Designing a minibinder against CodY

An arginine stands between two phenylalanines along a helix of our target, a charge among oily neighbours. The target is CodY, a global transcriptional regulator from Bacillota, and the site runs from this helix through a loop onto a strand. All structures and outcomes here come from a structural model: they are plausible predictions, unverified by experiment.

The target sequence: MNMNKLEEIRRMRALVEKKDSTEDLTTAARTLGEILHGNIYLIENDGEIMAAYCGEGEDCSKGKEPLKLNPQFQQRLAFIFQPAIDLPLEVCLFSEENCFPPDVLMTIYPLQVDGDRVGNLLITKKEKIKEEELLLAETAALVSGVLLKARTAGKQDADLQLKTNVKIALDSLSYSELEAMVNVFKELGGEEGFLVASKIADRIGITRSVIVNAMRKLESAGVVESRSLGMKGTYMKVKNPYFLDELNNRSKN

The starting binder, 63 residues long: MPRRKFSASDLLPSLLVLGSIIGRSPESPEELIEYLRRYFRINDPDILEEVAKEFREYIEESR

Predicted structure:
Amino acid sequence: MNMNKLEEIRRMRALVEKKDSTEDLTTAARTLGEILHGNIYLIENDGEIMAAYCGEGEDCSKGKEPLKLNPQFQQRLAFIFQPAIDLPLEVCLFSEENCFPPDVLMTIYPLQVDGDRVGNLLITKKEKIKEEELLLAETAALVSGVLLKARTAGKQDADLQLKTNVKIALDSLSYSELEAMVNVFKELGGEEGFLVASKIADRIGITRSVIVNAMRKLESAGVVESRSLGMKGTYMKVKNPYFLDELNNRSKN
Amino acid sequence: MPRRKFSASDLLPSLLVLGSIIGRSPESPEELIEYLRRYFRINDPDILEEVAKEFREYIEESR
């Protein structure tokens, strides 16, 4: 392997050695695409496209950011256990009408880490992958697997923290405060809106302070955001995406 | 010699699925072997023969 290939391998290694919490997979996809001279798609097991890079002069999906692969194609990928090289594309990869041109070749790298499939690396280009590019692609697949595994674990941890935070916040409410919040968010009819606490309190037969205290507790926990509009009311916005579901679950008798 | 990470039974489903991806299913053991060499870059004659044997059995059972 010449010194240029070693440098390219080291560029790929740097992607997994970086500890930047703001790292996105878009930078990784670009680096891989520059090294492999093609389009790159980093895909989770459910077919969600986590990152894509369109190579210079290559035809990417026409829809800018395809969010998912075609479900039938994703189902087929689950049965590919070995790298598949330079496949002529005869099917649409995406759910939209924009398919690749018929002269595009696809290379599939199943991504496995610790014996588990974590996703797929797809490389598409108009030319066959060169021998030296295949050696680099093996490294790119290893790096991609590590990156996708880390991203999935971080996303699962963040989701668990958000769910736990909502449960703790709702546990802090008294019975009256919980009942008040159920009625407040029924009246909002969504994730944000305007309310007048005294009008709601009068309608449901509770004191205004019950509503205000509950809202303060939820805001202190980061579950909602509020802004006073003076005597005319309060603007309220849900910040935790699990809040309404958990609130509704607790209101069921 | 322990060369197997996957058995030949794993390769045959992958090859049939690959045929649907590229729009051309293999119709003979010879074509299946070409797919193994060309697309999976597998050239081990023991693996090729084992998968071709499984494909012949698959064709007979599908009739």

The binder's first helix lies against target F73, R76, F79, I80, L87 and P88. Binder Y39 forms a backbone hydrogen bond with target I85, F40 rests on target Q82, P83 and A84, and R41 makes a salt bridge with target D86. Throughout, residues numbered above 63 are the target's. Each round alters the parent sequence, meaning the best binder so far.

Round 1 makes F6->L, R38->K, F40->T and R41->P, and scores far below the parent sequence. The model cannot place this binder reliably, so contacts offer no explanation. Removing aromatic rings and a salt-bridging arginine together is plausibly costly.

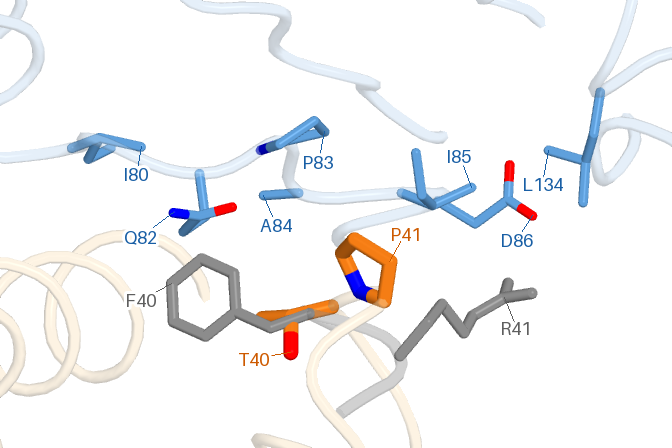
F40->T and R41->P near target Q82, A84 and D86, with old side chains gray, new ones orange and target residues blue. The close-ups each come from a single predicted structure, whose polar contacts are dashed; only those that persist from model to model count as bonds in the text.

Round 2 makes F6->Y and L36->M. The modelled interaction gets stronger, and both are kept. Tyrosine lies against target Q82 as phenylalanine did, position 36 has no lasting target contact either way, and F40 loses P83. These contacts do not explain the gain.

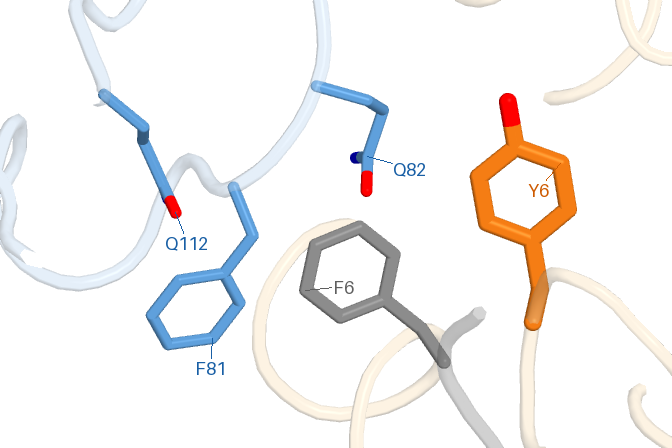
F6->Y near target F81, Q82 and Q112.

Round 3, V17->W with I21->Y, is far inferior by the score. Both rings reach further from the first helix: tryptophan to target L87 and I108, tyrosine to V91 and M106, each also hydrogen bonding to target backbone. But binder I22 loses L87 and P88, suggesting that the bulk displaces the helix.

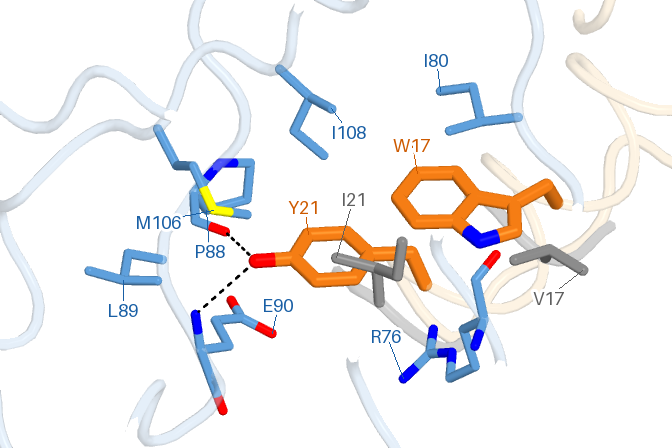
V17->W and I21->Y amid target R76, E90, M106 and I108.

Round 4 tries V17->A and L18->I, and scores about level with the parent sequence, which stays. Alanine keeps target R76 but gives up F79, while isoleucine meets L87 as leucine did. Binder I21 loses I80 and gains a backbone hydrogen bond with E90, so gains and losses may cancel.

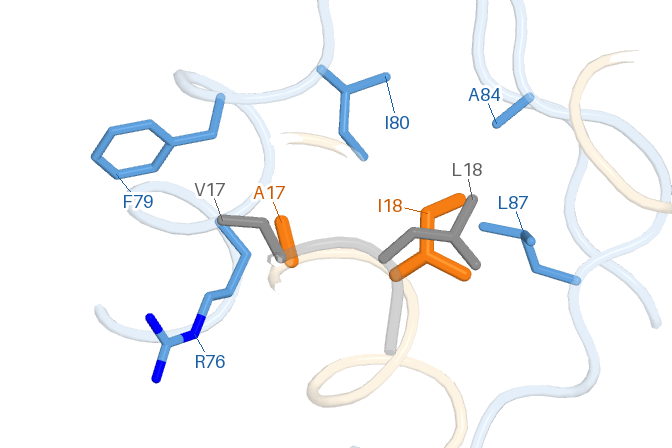
V17->A and L18->I beside target R76, F79 and L87.

In round 5, D10->N and R41->L leave the score essentially unchanged, and neither is kept. Position 10 still only grazes target F81. Leucine holds I85 but loses the arginine's salt bridges, here to D86 and E131, which suggests that those charge pairs contribute little.

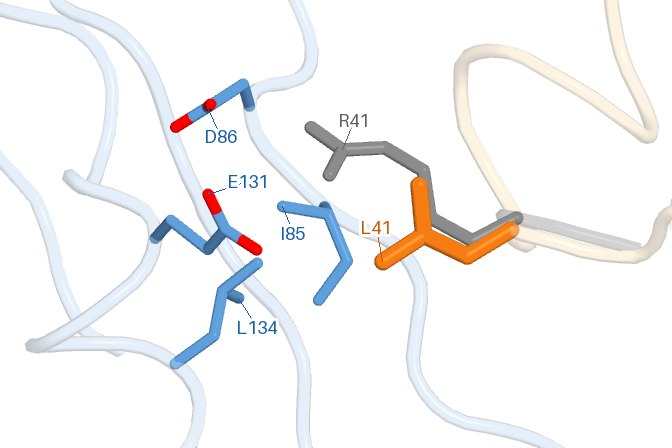
R41->L near target I85, D86 and E131.

Round 6 changes the first helix with L11->Y, S14->A, L18->I and S20->G. The result is superior by the score and becomes the parent sequence. Where leucine merely brushed target Q82, tyrosine hydrogen bonds to it and lies against F81. Alanine trades serine's hydrogen bond to the F79 backbone for contact with F81, isoleucine adds I80, and glycine, like serine, hardly meets R76. Binder Y6 and D10 also settle against F81. Enclosing that hydrophobic ring may drive the gain, though no single substitution can be credited.

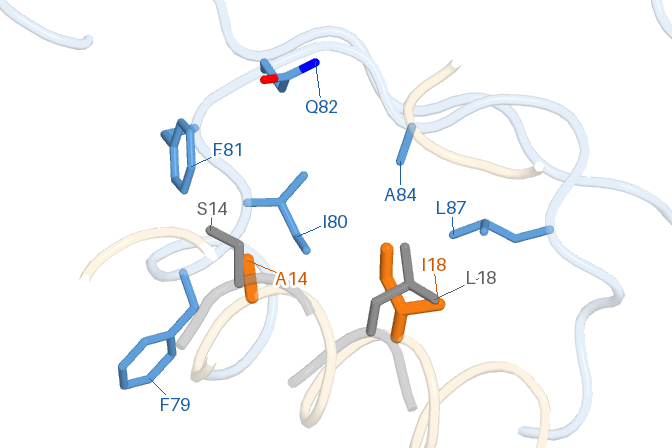
L18->I and S14->A facing target I80, F81 and L87.

Round 7 brings Y11->I, A14->S, V17->A and I22->N, and the modelled interaction gets much weaker. Serine hydrogen bonds to target F79, F81 and Q82, but positions 6, 10 and 11 all leave the F81 ring. Alanine loses R76, and polar asparagine loses L87. The new hydrogen bonds apparently cannot replace the lost packing.

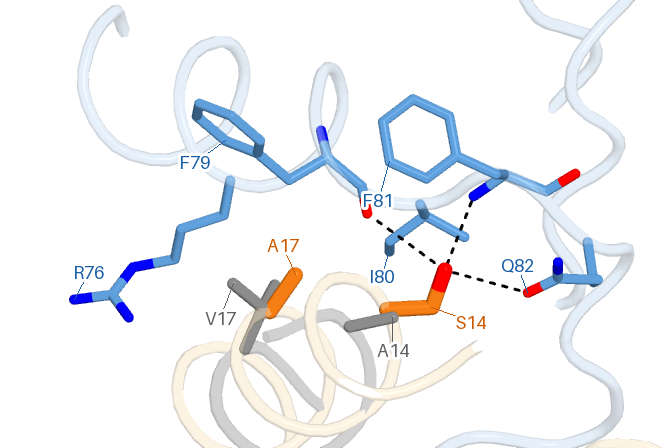
A14->S and V17->A near target F79, F81 and Q82.

Round 8, P13->M with F40->W, scores far below the parent sequence. Methionine meets target F79 as proline did. Tryptophan, on the second helix, loses P83, while binder Y11 loses Q82 and I18 loses L87. The larger ring may fit poorly beside the target loop.

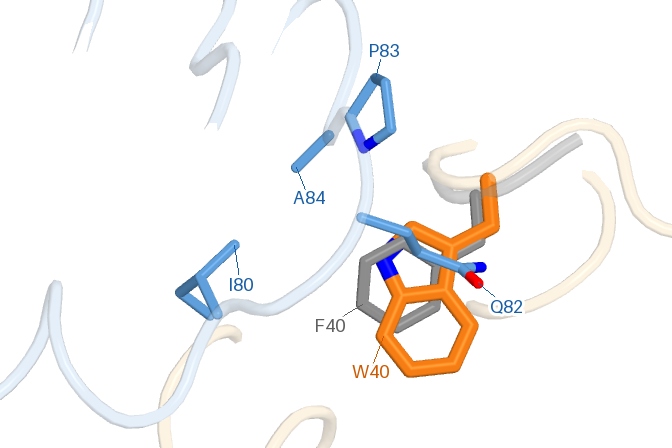
F40->W beside target Q82, P83 and A84.

With D10->I and I21->V, round 9 is much inferior by the score. Position 10 comes away from target F81, as do Y6 and Y11. The shorter valine keeps F73 but loses L87 and the backbone bond to E90. Either site could be responsible.

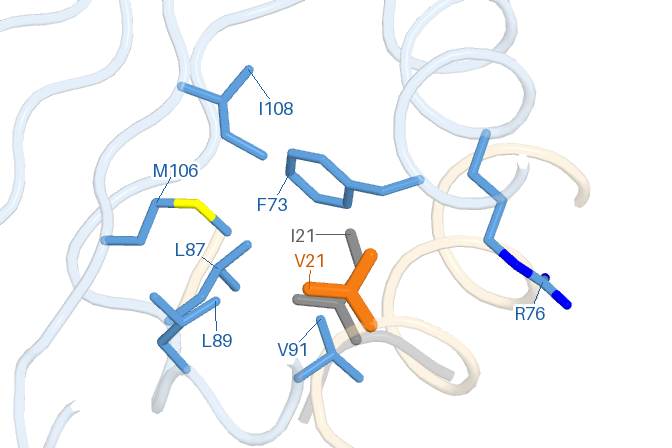
I21->V among target F73, L87 and V91.

Round 10 makes I21->T and F40->I, and the modelled interaction gets weaker. Threonine retains the backbone bond to target E90 but no longer rests on F73 or L87. Isoleucine only skims Q82 and P83, which phenylalanine covered. Both probably bury less hydrophobic surface.

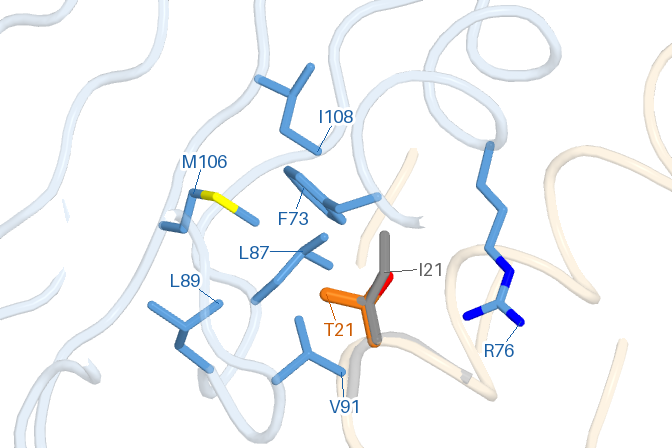
I21->T among target F73, R76 and L87.

Round 11 introduces Y11->F, V17->W, G20->Y and I21->F, scoring far below the parent sequence. The rings at 20 and 21 spread over target F73, R76 and their neighbours, while tryptophan loses I80. Without its hydroxyl, position 11 cannot hydrogen bond to Q82, and it leaves F81 along with D10 and A14. Bulk at one end of the helix seems to unseat the other.

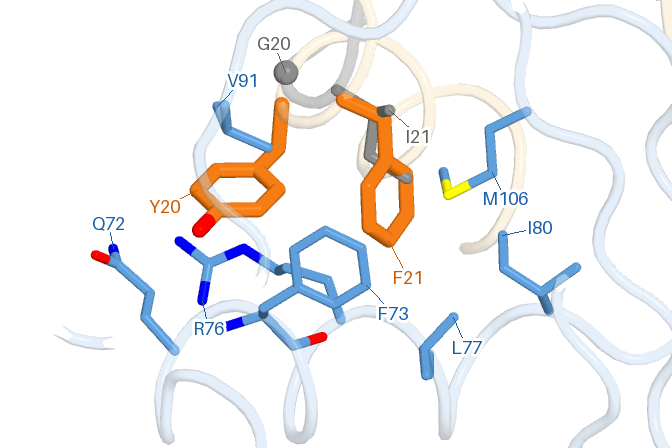
I21->F and G20->Y near target Q72, F73, R76 and M106.

In round 12, D10->S and G23->T make the modelled interaction much weaker. Threonine, in the loop after the first helix, gains a hydrogen bond to target E90. Serine scarcely reaches F81, however, and Y11 and A14 lose it too. Uncovering that ring is again a plausible cause, as is losing glycine's flexibility.

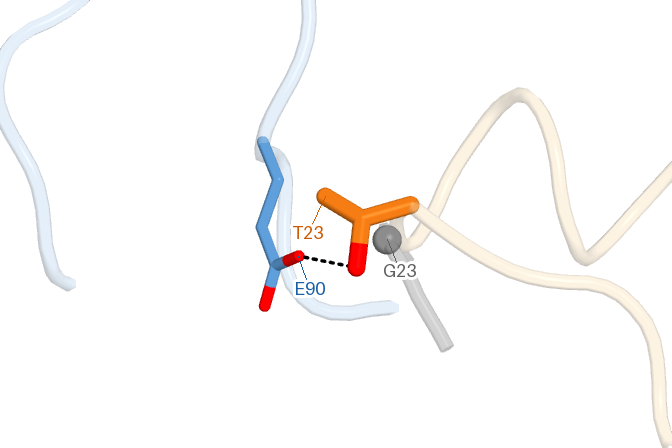
G23->T beside target E90.

Round 13 pairs M1->S with V17->A and scores above the parent sequence, so both carry forward. Neither residue at position 1 holds the target. Alanine keeps R76 while giving up F79 and I80, and binder I21 regains R76. A small side chain may let the helix settle, but this is uncertain: the same substitution, with other partners, brings no gain in rounds 4 and 7.

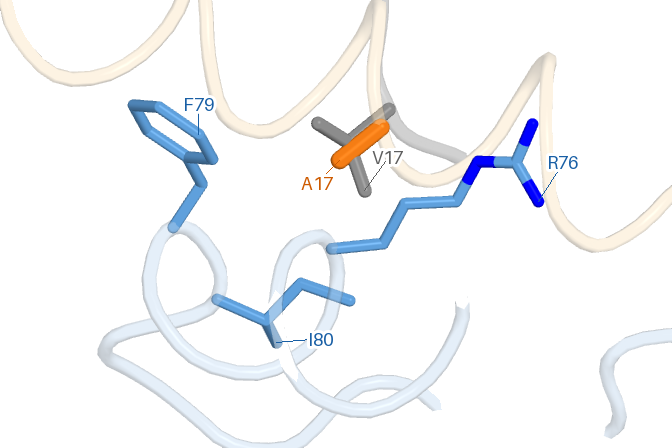
V17->A facing target R76, F79 and I80.

Round 14 combines Y6->M, A14->V, Y39->W and R41->E, and is far inferior by the score. No reliable bound arrangement emerges, so any reason is conjecture. Valine might crowd target F81, tryptophan might disturb the pairing with I85, and glutamate would face acidic D86 and E131.

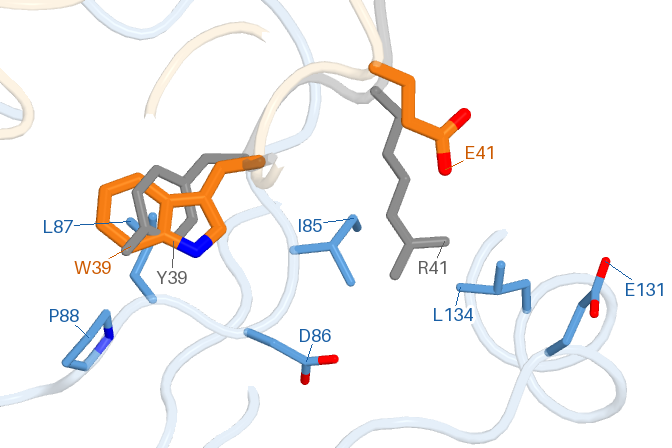
Y39->W and R41->E near target I85, D86 and E131.

Round 15 applies P13->Y, G20->D, F40->P and I42->T, and the modelled interaction weakens greatly. Tyrosine keeps target F79, and aspartate gains a salt bridge to R76. Proline surrenders nearly all of phenylalanine's contact with Q82 through A84, threonine loses a faint touch on Q82, and binder I18 leaves L87. These losses may outweigh the new charge pair.

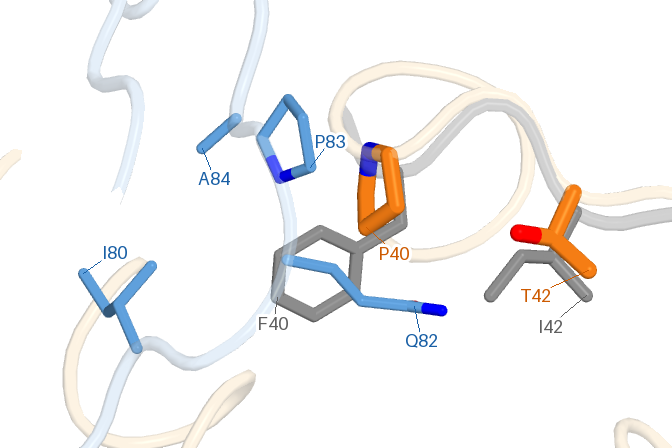
F40->P and I42->T near target Q82, P83 and A84.

Round 16, P2->Y with L48->H, scores on a par with the parent sequence and is not kept. Both positions, in the opening loop and the third helix, lack lasting target contact before and after, which fits the outcome.

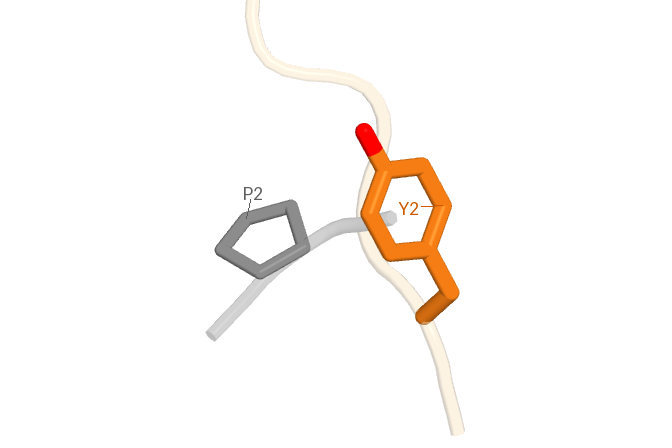
P2->Y, with the old binder laid onto the new pose and no target residue close enough to draw.

The best design comes from round 13 and scores far above the start. It carries M1->S, F6->Y, L11->Y, S14->A, V17->A, L18->I, S20->G and L36->M, and its interface is confidently predicted.

Its sequence: SPRRKYSASDYLPALLAIGGIIGRSPESPEELIEYMRRYFRINDPDILEEVAKEFREYIEESR

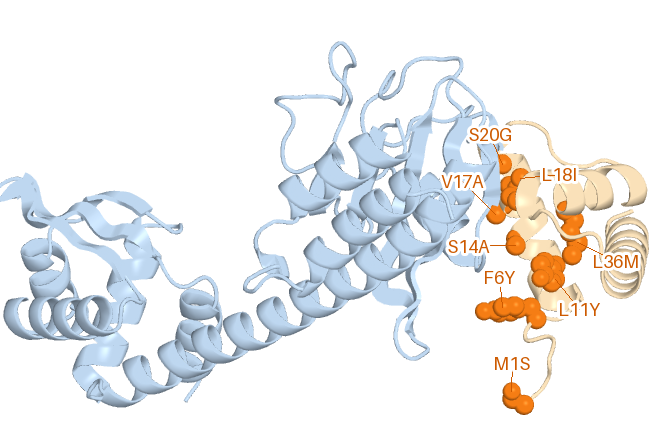
The whole final complex, with the target pale blue, the binder pale orange and side chains that differ from the start as orange spheres.

The predictions favor a binder that surrounds target F81, here with Y6, D10, a small A14, and a Y11 that also hydrogen bonds to Q82. Further along the first helix they favor small residues at 17 and 20, near target R76, and isoleucines at 18, 21 and 22 to cover the hydrophobic patch of F73, L87 and P88. Backbone hydrogen bonds from binder I21 to E90 and Y39 to I85 complete the interface, along with phenylalanine at 40 over Q82 through A84. A positive charge at 41 appears dispensable.

Because substitutions come in groups, the warnings are inferences. The predictions disfavor large rings at 17 and 21, smaller side chains at 21, replacing F40, and new polar contacts won while F81 is uncovered.